Biochemist: The target is an HTH arsR-type domain-containing protein from Pseudomonadota.

Target sequence: MLMDDVTRISALANESRLAVMRWLKQPRKHFPPQPHGDFDELGVCCTYITEKLGIAPATTTRHMRILADAGLVQATRAGKFTYYKRIDGALEQLGRDLLQL

Starting antibody Fv, numbered sequentially along each chain: VH: QVQLVESGGGVVRPGRSLRLSCAASGFTLGDYVMNWVRQAPGKGLEWVAYILPRSLFIYYRDSVKGRFTISRDDSKNTLYLQMNSLRTEDTAVYYCARENVRPRKRKINDFMLDVWGLGTTVTVSS VL: DIVMTQSPLSLSVTPGEPASISCRSSQSLEFYKGIYALDWYLQKPGHSPQLLIYLASKRFSGVPDRFSGSGSGTEYTLKISRVEAEDVGVYYCMQGNQWPYTFGQGTKLEIK

Predicted starting complex, target first:
Amino acid sequence: MLMDDVTRISALANESRLAVMRWLKQPRKHFPPQPHGDFDELGVCCTYITEKLGIAPATTTRHMRILADAGLVQATRAGKFTYYKRIDGALEQLGRDLLQL
Amino acid sequence: QVQLVESGGGVVRPGRSLRLSCAASGFTLGDYVMNWVRQAPGKGLEWVAYILPRSLFIYYRDSVKGRFTISRDDSKNTLYLQMNSLRTEDTAVYYCARENVRPRKRKINDFMLDVWGLGTTVTVSS
Amino acid sequence: DIVMTQSPLSLSVTPGEPASISCRSSQSLEFYKGIYALDWYLQKPGHSPQLLIYLASKRFSGVPDRFSGSGSGTEYTLKISRVEAEDVGVYYCMQGNQWPYTFGQGTKLEIK
Repeated sequence: MLMDDVTRISALANESRLAVMRWLKQPRKHFPPQPHGDFDELGVCCTYITEKLGIAPATTTRHMRILADAGLVQATRAGKFTYYKRIDGALEQLGRDLLQL
Repeated sequence: QVQLVESGGGVVRPGRSLRLSCAASGFTLGDYVMNWVRQAPGKGLEWVAYILPRSLFIYYRDSVKGRFTISRDDSKNTLYLQMNSLRTEDTAVYYCARENVRPRKRKINDFMLDVWGLGTTVTVSS
Repeated sequence: DIVMTQSPLSLSVTPGEPASISCRSSQSLEFYKGIYALDWYLQKPGHSPQLLIYLASKRFSGVPDRFSGSGSGTEYTLKISRVEAEDVGVYYCMQGNQWPYTFGQGTKLEIK
């Protein structure tokens, strides 16, 4: 998949999305225990992210779609829950790509 | 012995309010997802509301949204259902139910309503 | 909402004979790959519901092994290999896959 630099940079040009990326690096540091799914296996559920951001659930979904479309997080759906975790190495690769400009 | 005991039911006119309590014993309520389920006379079971530990997420069936409020007081080991603007169709036995979620590394946790209360009866009639 | 449809709604069984109750959902209950969010509950006369089977096929602790659950997708079955007098009551399937949780209409089991 080819992903242009503007899409990836634009995905991070937002306070909420930056905060989410930081939290997803260390989910156990930033979120309470998640009873319905393992943080390492699945990631952090959308409801926890919504609560921590303090915004509407639909707005959280839009933020997470932007990050996912940029290849920075992956979504895993399990019934009534959607979980998000960082795609390993994706942000690091963006950093390397930016240094080639 | 793990037990849930509901109280606060009664007979009220439409438009009035009731507050149900669900006292837990033999386990720490604060560790569990909790639900309210109701059963109208002679009818089947109907799920009402859901609450995560620390009240991190709450969900209601549409017919009670805006009228009912689920809450928990973990220091008293008690779950609540505040029912406002009661209607005749809210007449039912109300059960609280513990949702047992067992954390497992690298697996989706099991879900089930493993402990049910004894029920408390709410009758809404003119 | 996911609609849960049970059949039969009433069942009369001779003690020692098998019984089978089916539950159909309006959409798949696959919660996660290979995991189906379907429970079975028994409500004995005058009592609260009690859990029998969860995740379609897992028997809850203390439930006799004459009870078994099977199914996937949109079709599920609870079987009792040899019905006993204590099995009398109303059986409900419930889906936990999506909000709101929904129950089937119930199947009343009686002894002939």

Structural biologist: All structures and effects on binding here are inferred by computation, not measured.

Biochemist: What does light-chain F31H do?

Structural biologist: Predicted affinity is lower. The phenylalanine lies against target A78 and G79 and shares a backbone hydrogen bond with G79. The mutant cannot be placed reliably, but a smaller, more polar ring may cover those small residues less well. The starting design remains our template.

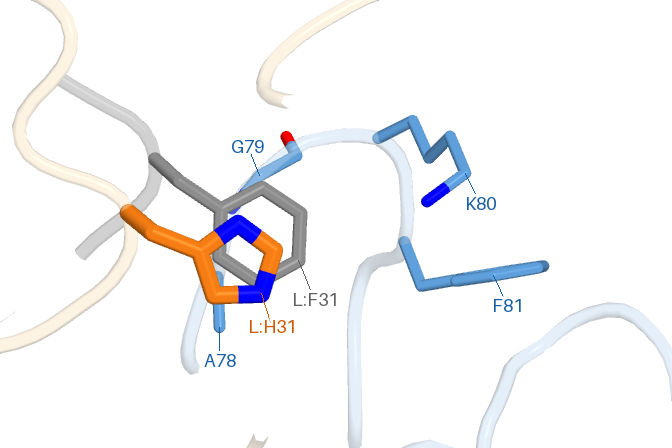
Light-chain F31H, with the old side chain in gray, the new one in orange, and target A78, G79, K80 and F81 in blue. Only one of the repeated predictions is pictured each time, with dashes for its possible hydrogen bonds; only those that persist from model to model count as bonds in the text.

Biochemist: And heavy-chain R106K together with I108K?

Structural biologist: That pair is predicted to be severely damaging. Heavy-chain R106 only grazes target E41, whereas I108 rests on target L42. Putting a charge beside that leucine is a plausible cost, though the mutant has no dependable model and the two effects cannot be separated.

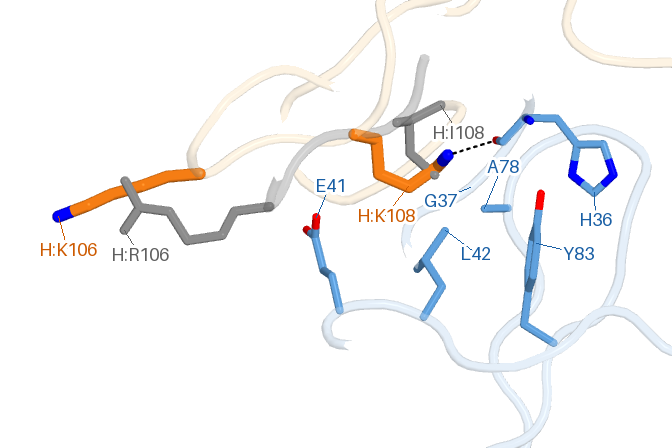
Heavy-chain R106K and I108K, with target residues including E41 and L42.

Biochemist: How about heavy-chain N109Y with light-chain W99G?

Structural biologist: Predicted affinity is much lower. The asparagine hydrogen-bonds to the backbone of target P35 and contacts H36, while the tryptophan lies against target K80. The new contacts are uncertain. Tyrosine might crowd the target loop, and glycine would leave no side chain to cover the lysine.

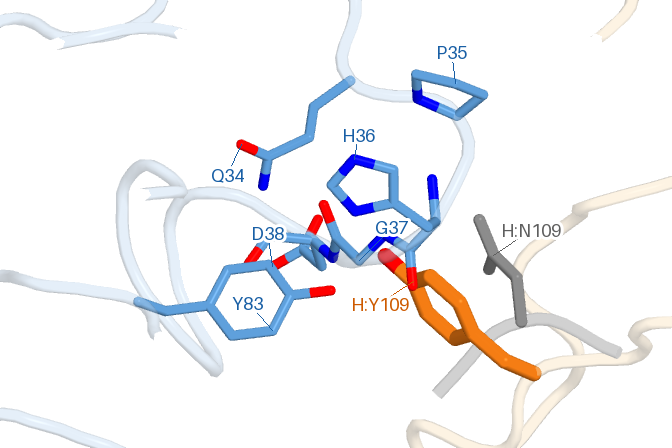
Heavy-chain N109Y, overlaid on the template's pose, near target P35, H36 and G37.

Biochemist: What if heavy-chain N109G is paired with light-chain Y101F?

Structural biologist: This too is predicted to be very damaging, and no convincing complex emerges. Glycine removes the side chain that meets target P35 and H36. Light-chain Y101 both touches and hydrogen-bonds to target K80, and phenylalanine lacks its hydroxyl. Either loss could matter.

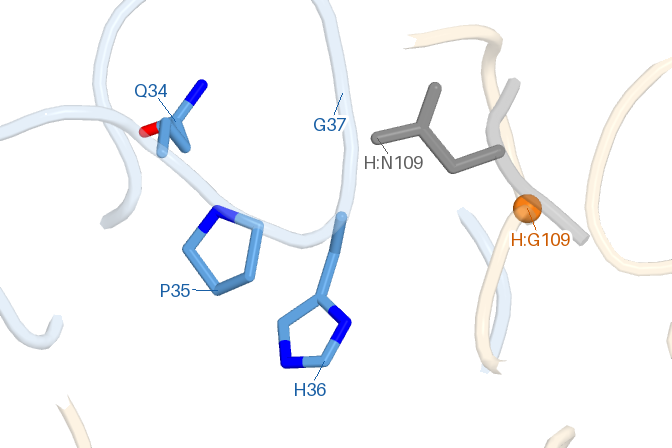
Heavy-chain N109G beside target Q34, P35, H36 and G37.

Biochemist: What happens with light-chain Y32G?

Structural biologist: The mutant has far lower predicted affinity. The tyrosine spans target L42, T76 and A78, bridging a helix and a strand. The mutant's placement is unresolved, but glycine presumably leaves that largely nonpolar patch uncovered and may also loosen the antibody loop.

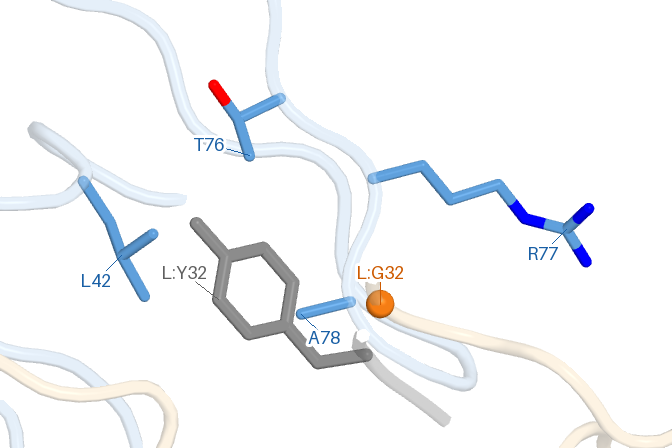
Light-chain Y32G with target L42, T76, R77 and A78.

Biochemist: And heavy-chain N109S plus light-chain G96Y?

Structural biologist: Together they are predicted to be damaging. Serine may be too short to reproduce the asparagine's contacts with target P35 and H36. The backbone of light-chain G96 hydrogen-bonds to target K80, which a bulky ring could disturb. Without a trustworthy structure, both explanations are tentative.

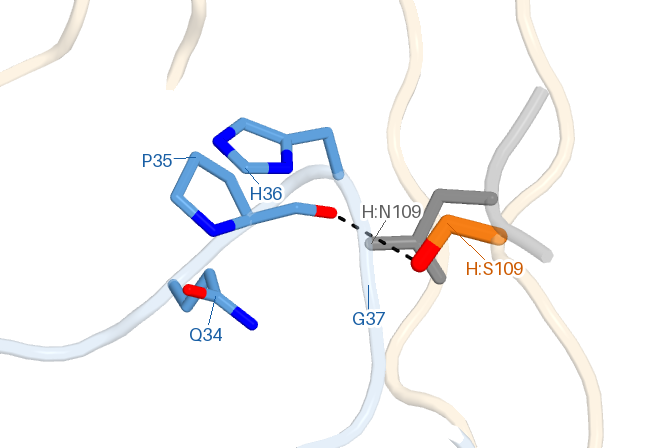
Heavy-chain N109S beside target Q34, P35, H36 and G37.

Biochemist: How does heavy-chain V101I with light-chain F31Y fare?

Structural biologist: It is predicted to be tolerated, with affinity about unchanged. Isoleucine keeps the valine's contact with target P35 and also reaches H36. Tyrosine preserves the packing against target A78 and G79 and the backbone hydrogen bond. The added contact brings no evident benefit, so neither substitution is kept.

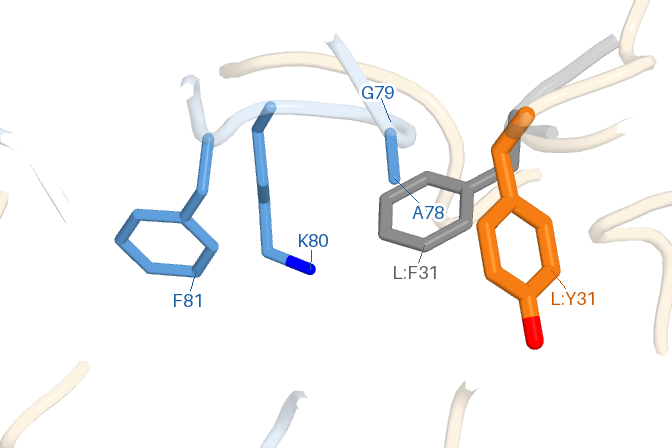
Light-chain F31Y with target A78, G79, K80 and F81.

Biochemist: What about heavy-chain L56I with light-chain Q98E?

Structural biologist: Predicted affinity is higher, and both enter the template. The leucine touches target Y48 and E51; isoleucine, branching nearer the backbone, adds T47. The glutamine brushes target R77 and K80, and glutamate brushes only K80. A closer fit to the helix or a negative charge near basic residues could help, but neither is tested alone.

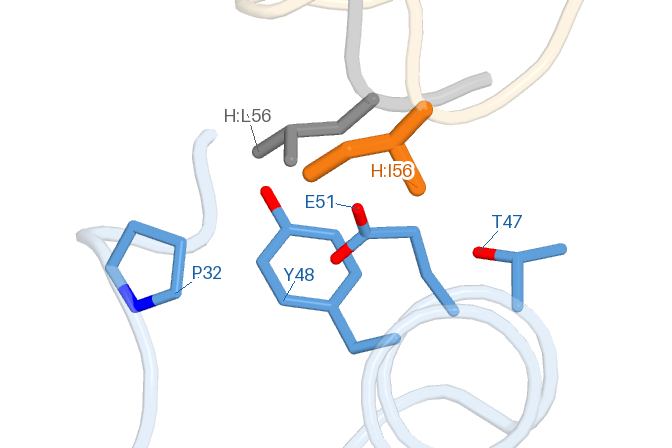
Heavy-chain L56I with target P32, T47, Y48 and E51.

Biochemist: What comes of heavy-chain F111L with light-chain N97H?

Structural biologist: Much lower predicted affinity. In the template, the phenylalanine contacts target H36, and the asparagine makes a backbone-to-backbone hydrogen bond with target K80. Histidine could in principle keep that bond, and the mutant has no reliable model, so the contacts leave the size of the loss unexplained.

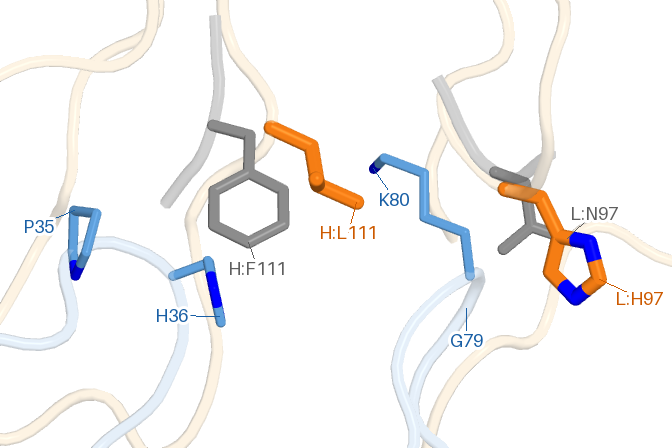
Light-chain N97H and heavy-chain F111L with target P35, H36, G79 and K80.

Biochemist: And heavy-chain R54L alone?

Structural biologist: It is predicted to be highly damaging. The arginine lies against target P32, and where leucine would sit is unclear. Since leucine is nonpolar and might otherwise suit a proline, I infer that arginine's reach or charge matters.

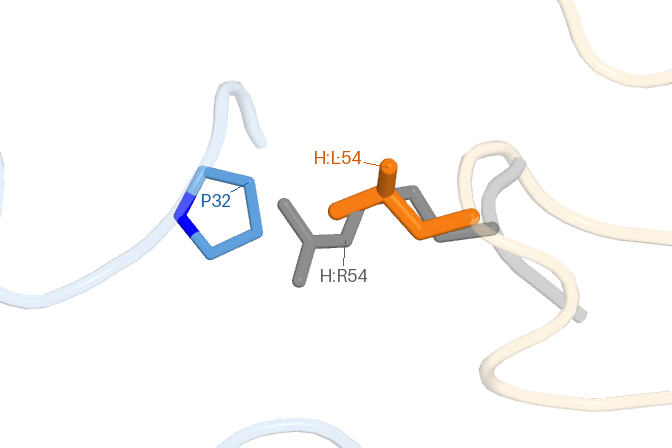
Heavy-chain R54L beside target P32.

Biochemist: What does heavy-chain F111T do?

Structural biologist: This substitution is predicted to be advantageous and joins the template. The ring's contact with target H36 disappears, and threonine only skims target K80, so the contacts do not explain the gain. A small polar residue might let the antibody loop settle more comfortably.

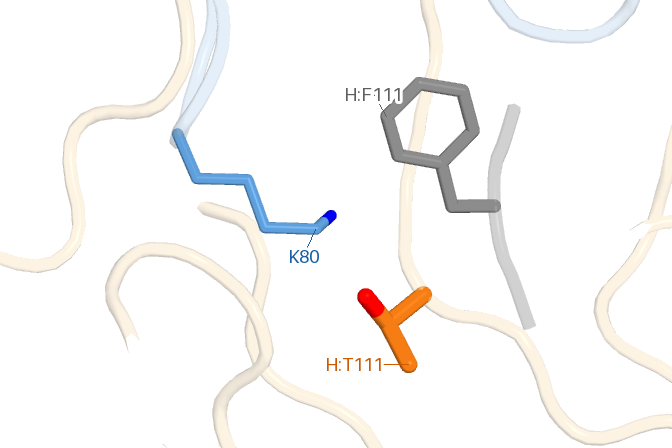
Heavy-chain F111T near target K80, with the earlier binder overlaid on the mutant's pose.

Biochemist: How about heavy-chain L52M and V101T?

Structural biologist: Predicted affinity is higher, so both are carried forward. The leucine makes only glancing contact with target P35, H36, T47 and Y48, whereas methionine settles against H36 and F81. Threonine keeps the valine's contact with target P35, and heavy-chain I56 picks up target T47 again. Methionine's flexible chain may fill the space better, though the gain belongs to the pair.

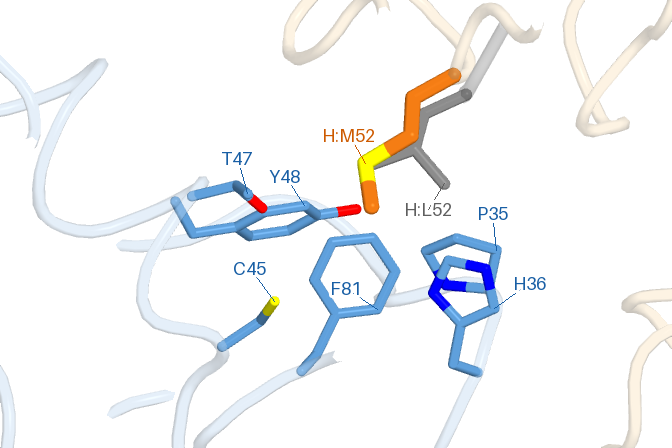
Heavy-chain L52M among target P35, H36, C45, T47, Y48 and F81.

Biochemist: What if heavy-chain I56L is combined with light-chain Y32R?

Structural biologist: The combination is predicted to be strongly damaging, with no clear binding arrangement. It returns leucine to the position facing target T47, Y48 and E51. It also removes a tyrosine that now hydrogen-bonds to target E41 while covering L42, T76 and A78. Arginine could pair with the glutamate but probably replaces the ring's packing poorly.

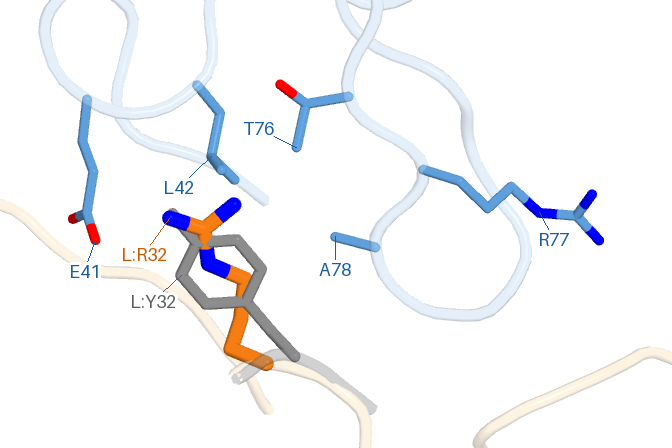
Light-chain Y32R with target E41, L42, T76, R77 and A78.

Biochemist: And heavy-chain M52D?

Structural biologist: Predicted affinity is lower, so methionine stays. Aspartate touches target P35 instead of H36 and F81. Heavy-chain Y50 loses its packing against target K80 and F81, and heavy-chain I56 loses target T47, although heavy-chain F57 gains target P35, C45 and Y48. A short, charged side chain seems ill suited to this aromatic site.

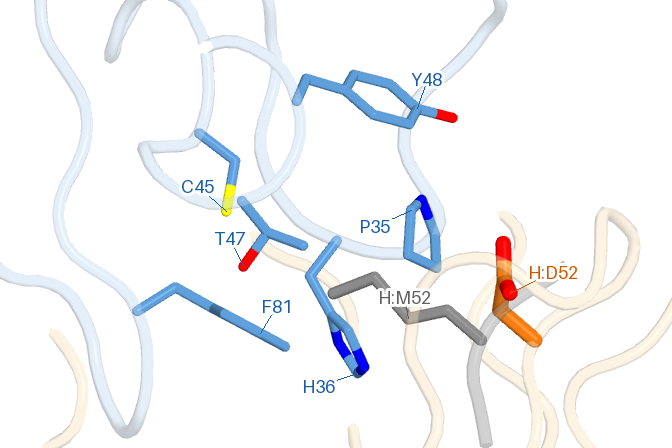
Heavy-chain M52D among target P35, H36, C45, T47, Y48 and F81.

Biochemist: What about heavy-chain Y50L with light-chain G96S?

Structural biologist: That mutant's predicted affinity is far lower, and its geometry is uncertain. The tyrosine hydrogen-bonds to target H36 and rests against K80 and F81; leucine offers neither hydroxyl nor ring. Serine might also distort the light-chain backbone that bonds to target K80.

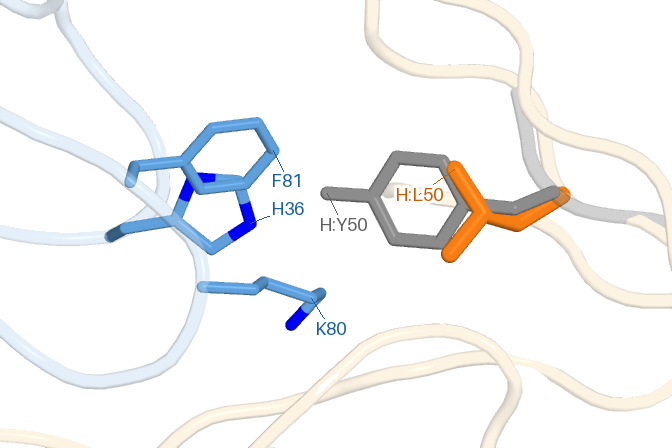
Heavy-chain Y50L, overlaid on the template's pose, with target H36, K80 and F81.

Biochemist: How do heavy-chain Y50F and I56E fare together?

Structural biologist: They are predicted to be severely damaging, and the antibody shifts on the target. Phenylalanine meets target P32 instead of H36, K80 and F81. Glutamate leaves target T47, Y48 and E51 for hydrogen bonds with H30 and K52, plus a salt bridge to K52. Heavy-chain F57 gains target Y48 and E51, but it and heavy-chain M52 lose target F81, and heavy-chain R54 loses target P32. The new polar contacts apparently cannot compensate.

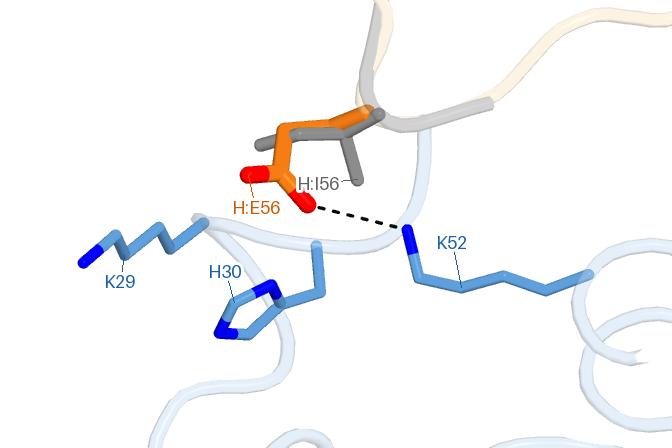
Heavy-chain I56E near target K29, H30 and K52, with the template overlaid on the mutant's pose.

Biochemist: Which design ranks highest overall?

Structural biologist: The template carrying heavy-chain L52M, L56I, V101T and F111T with light-chain Q98E. Its predicted affinity is much higher than the starting design's, and its interface is modelled with moderate confidence.

Its sequence: VH: QVQLVESGGGVVRPGRSLRLSCAASGFTLGDYVMNWVRQAPGKGLEWVAYIMPRSIFIYYRDSVKGRFTISRDDSKNTLYLQMNSLRTEDTAVYYCARENTRPRKRKINDTMLDVWGLGTTVTVSS VL: DIVMTQSPLSLSVTPGEPASISCRSSQSLEFYKGIYALDWYLQKPGHSPQLLIYLASKRFSGVPDRFSGSGSGTEYTLKISRVEAEDVGVYYCMQGNEWPYTFGQGTKLEIK

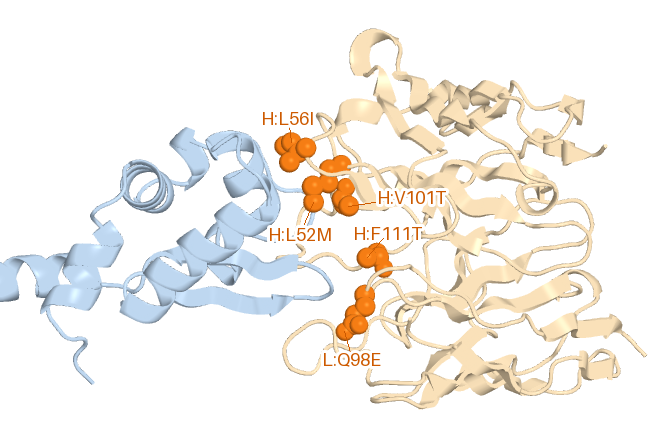
The whole final complex, with the target in pale blue, the binder in pale orange, and side chains that differ from the start as orange spheres.

Biochemist: So what does this target want from a binder?

Structural biologist: The predictions favor aromatic cover from the light chain: phenylalanine or tyrosine at 31 over target A78 and G79, and tyrosine at 32 across target E41, L42, T76 and A78. They also favor surrounding target K80 with heavy-chain Y50, light-chain W99 and Y101, and the backbones of light-chain G96 and N97.

On the heavy chain, they favor flexible, nonpolar methionine at 52 against target H36 and F81, arginine at 54 beside target P32, and small, polar threonine at 111. Isoleucine suits heavy-chain 56, against target T47, Y48 and E51, and 108, against target L42. The target's P35 and H36 are met by a branched residue at heavy-chain 101 and asparagine at 109.

Single substitutions argue against histidine at light-chain 31, glycine at light-chain 32, aspartate at heavy-chain 52 and leucine at heavy-chain 54. The predictions also disfavor charges at heavy-chain 56 and 108, replacing heavy-chain N109, and stripping rings or hydroxyls from around target K80, though those lessons rest on paired substitutions and are less certain.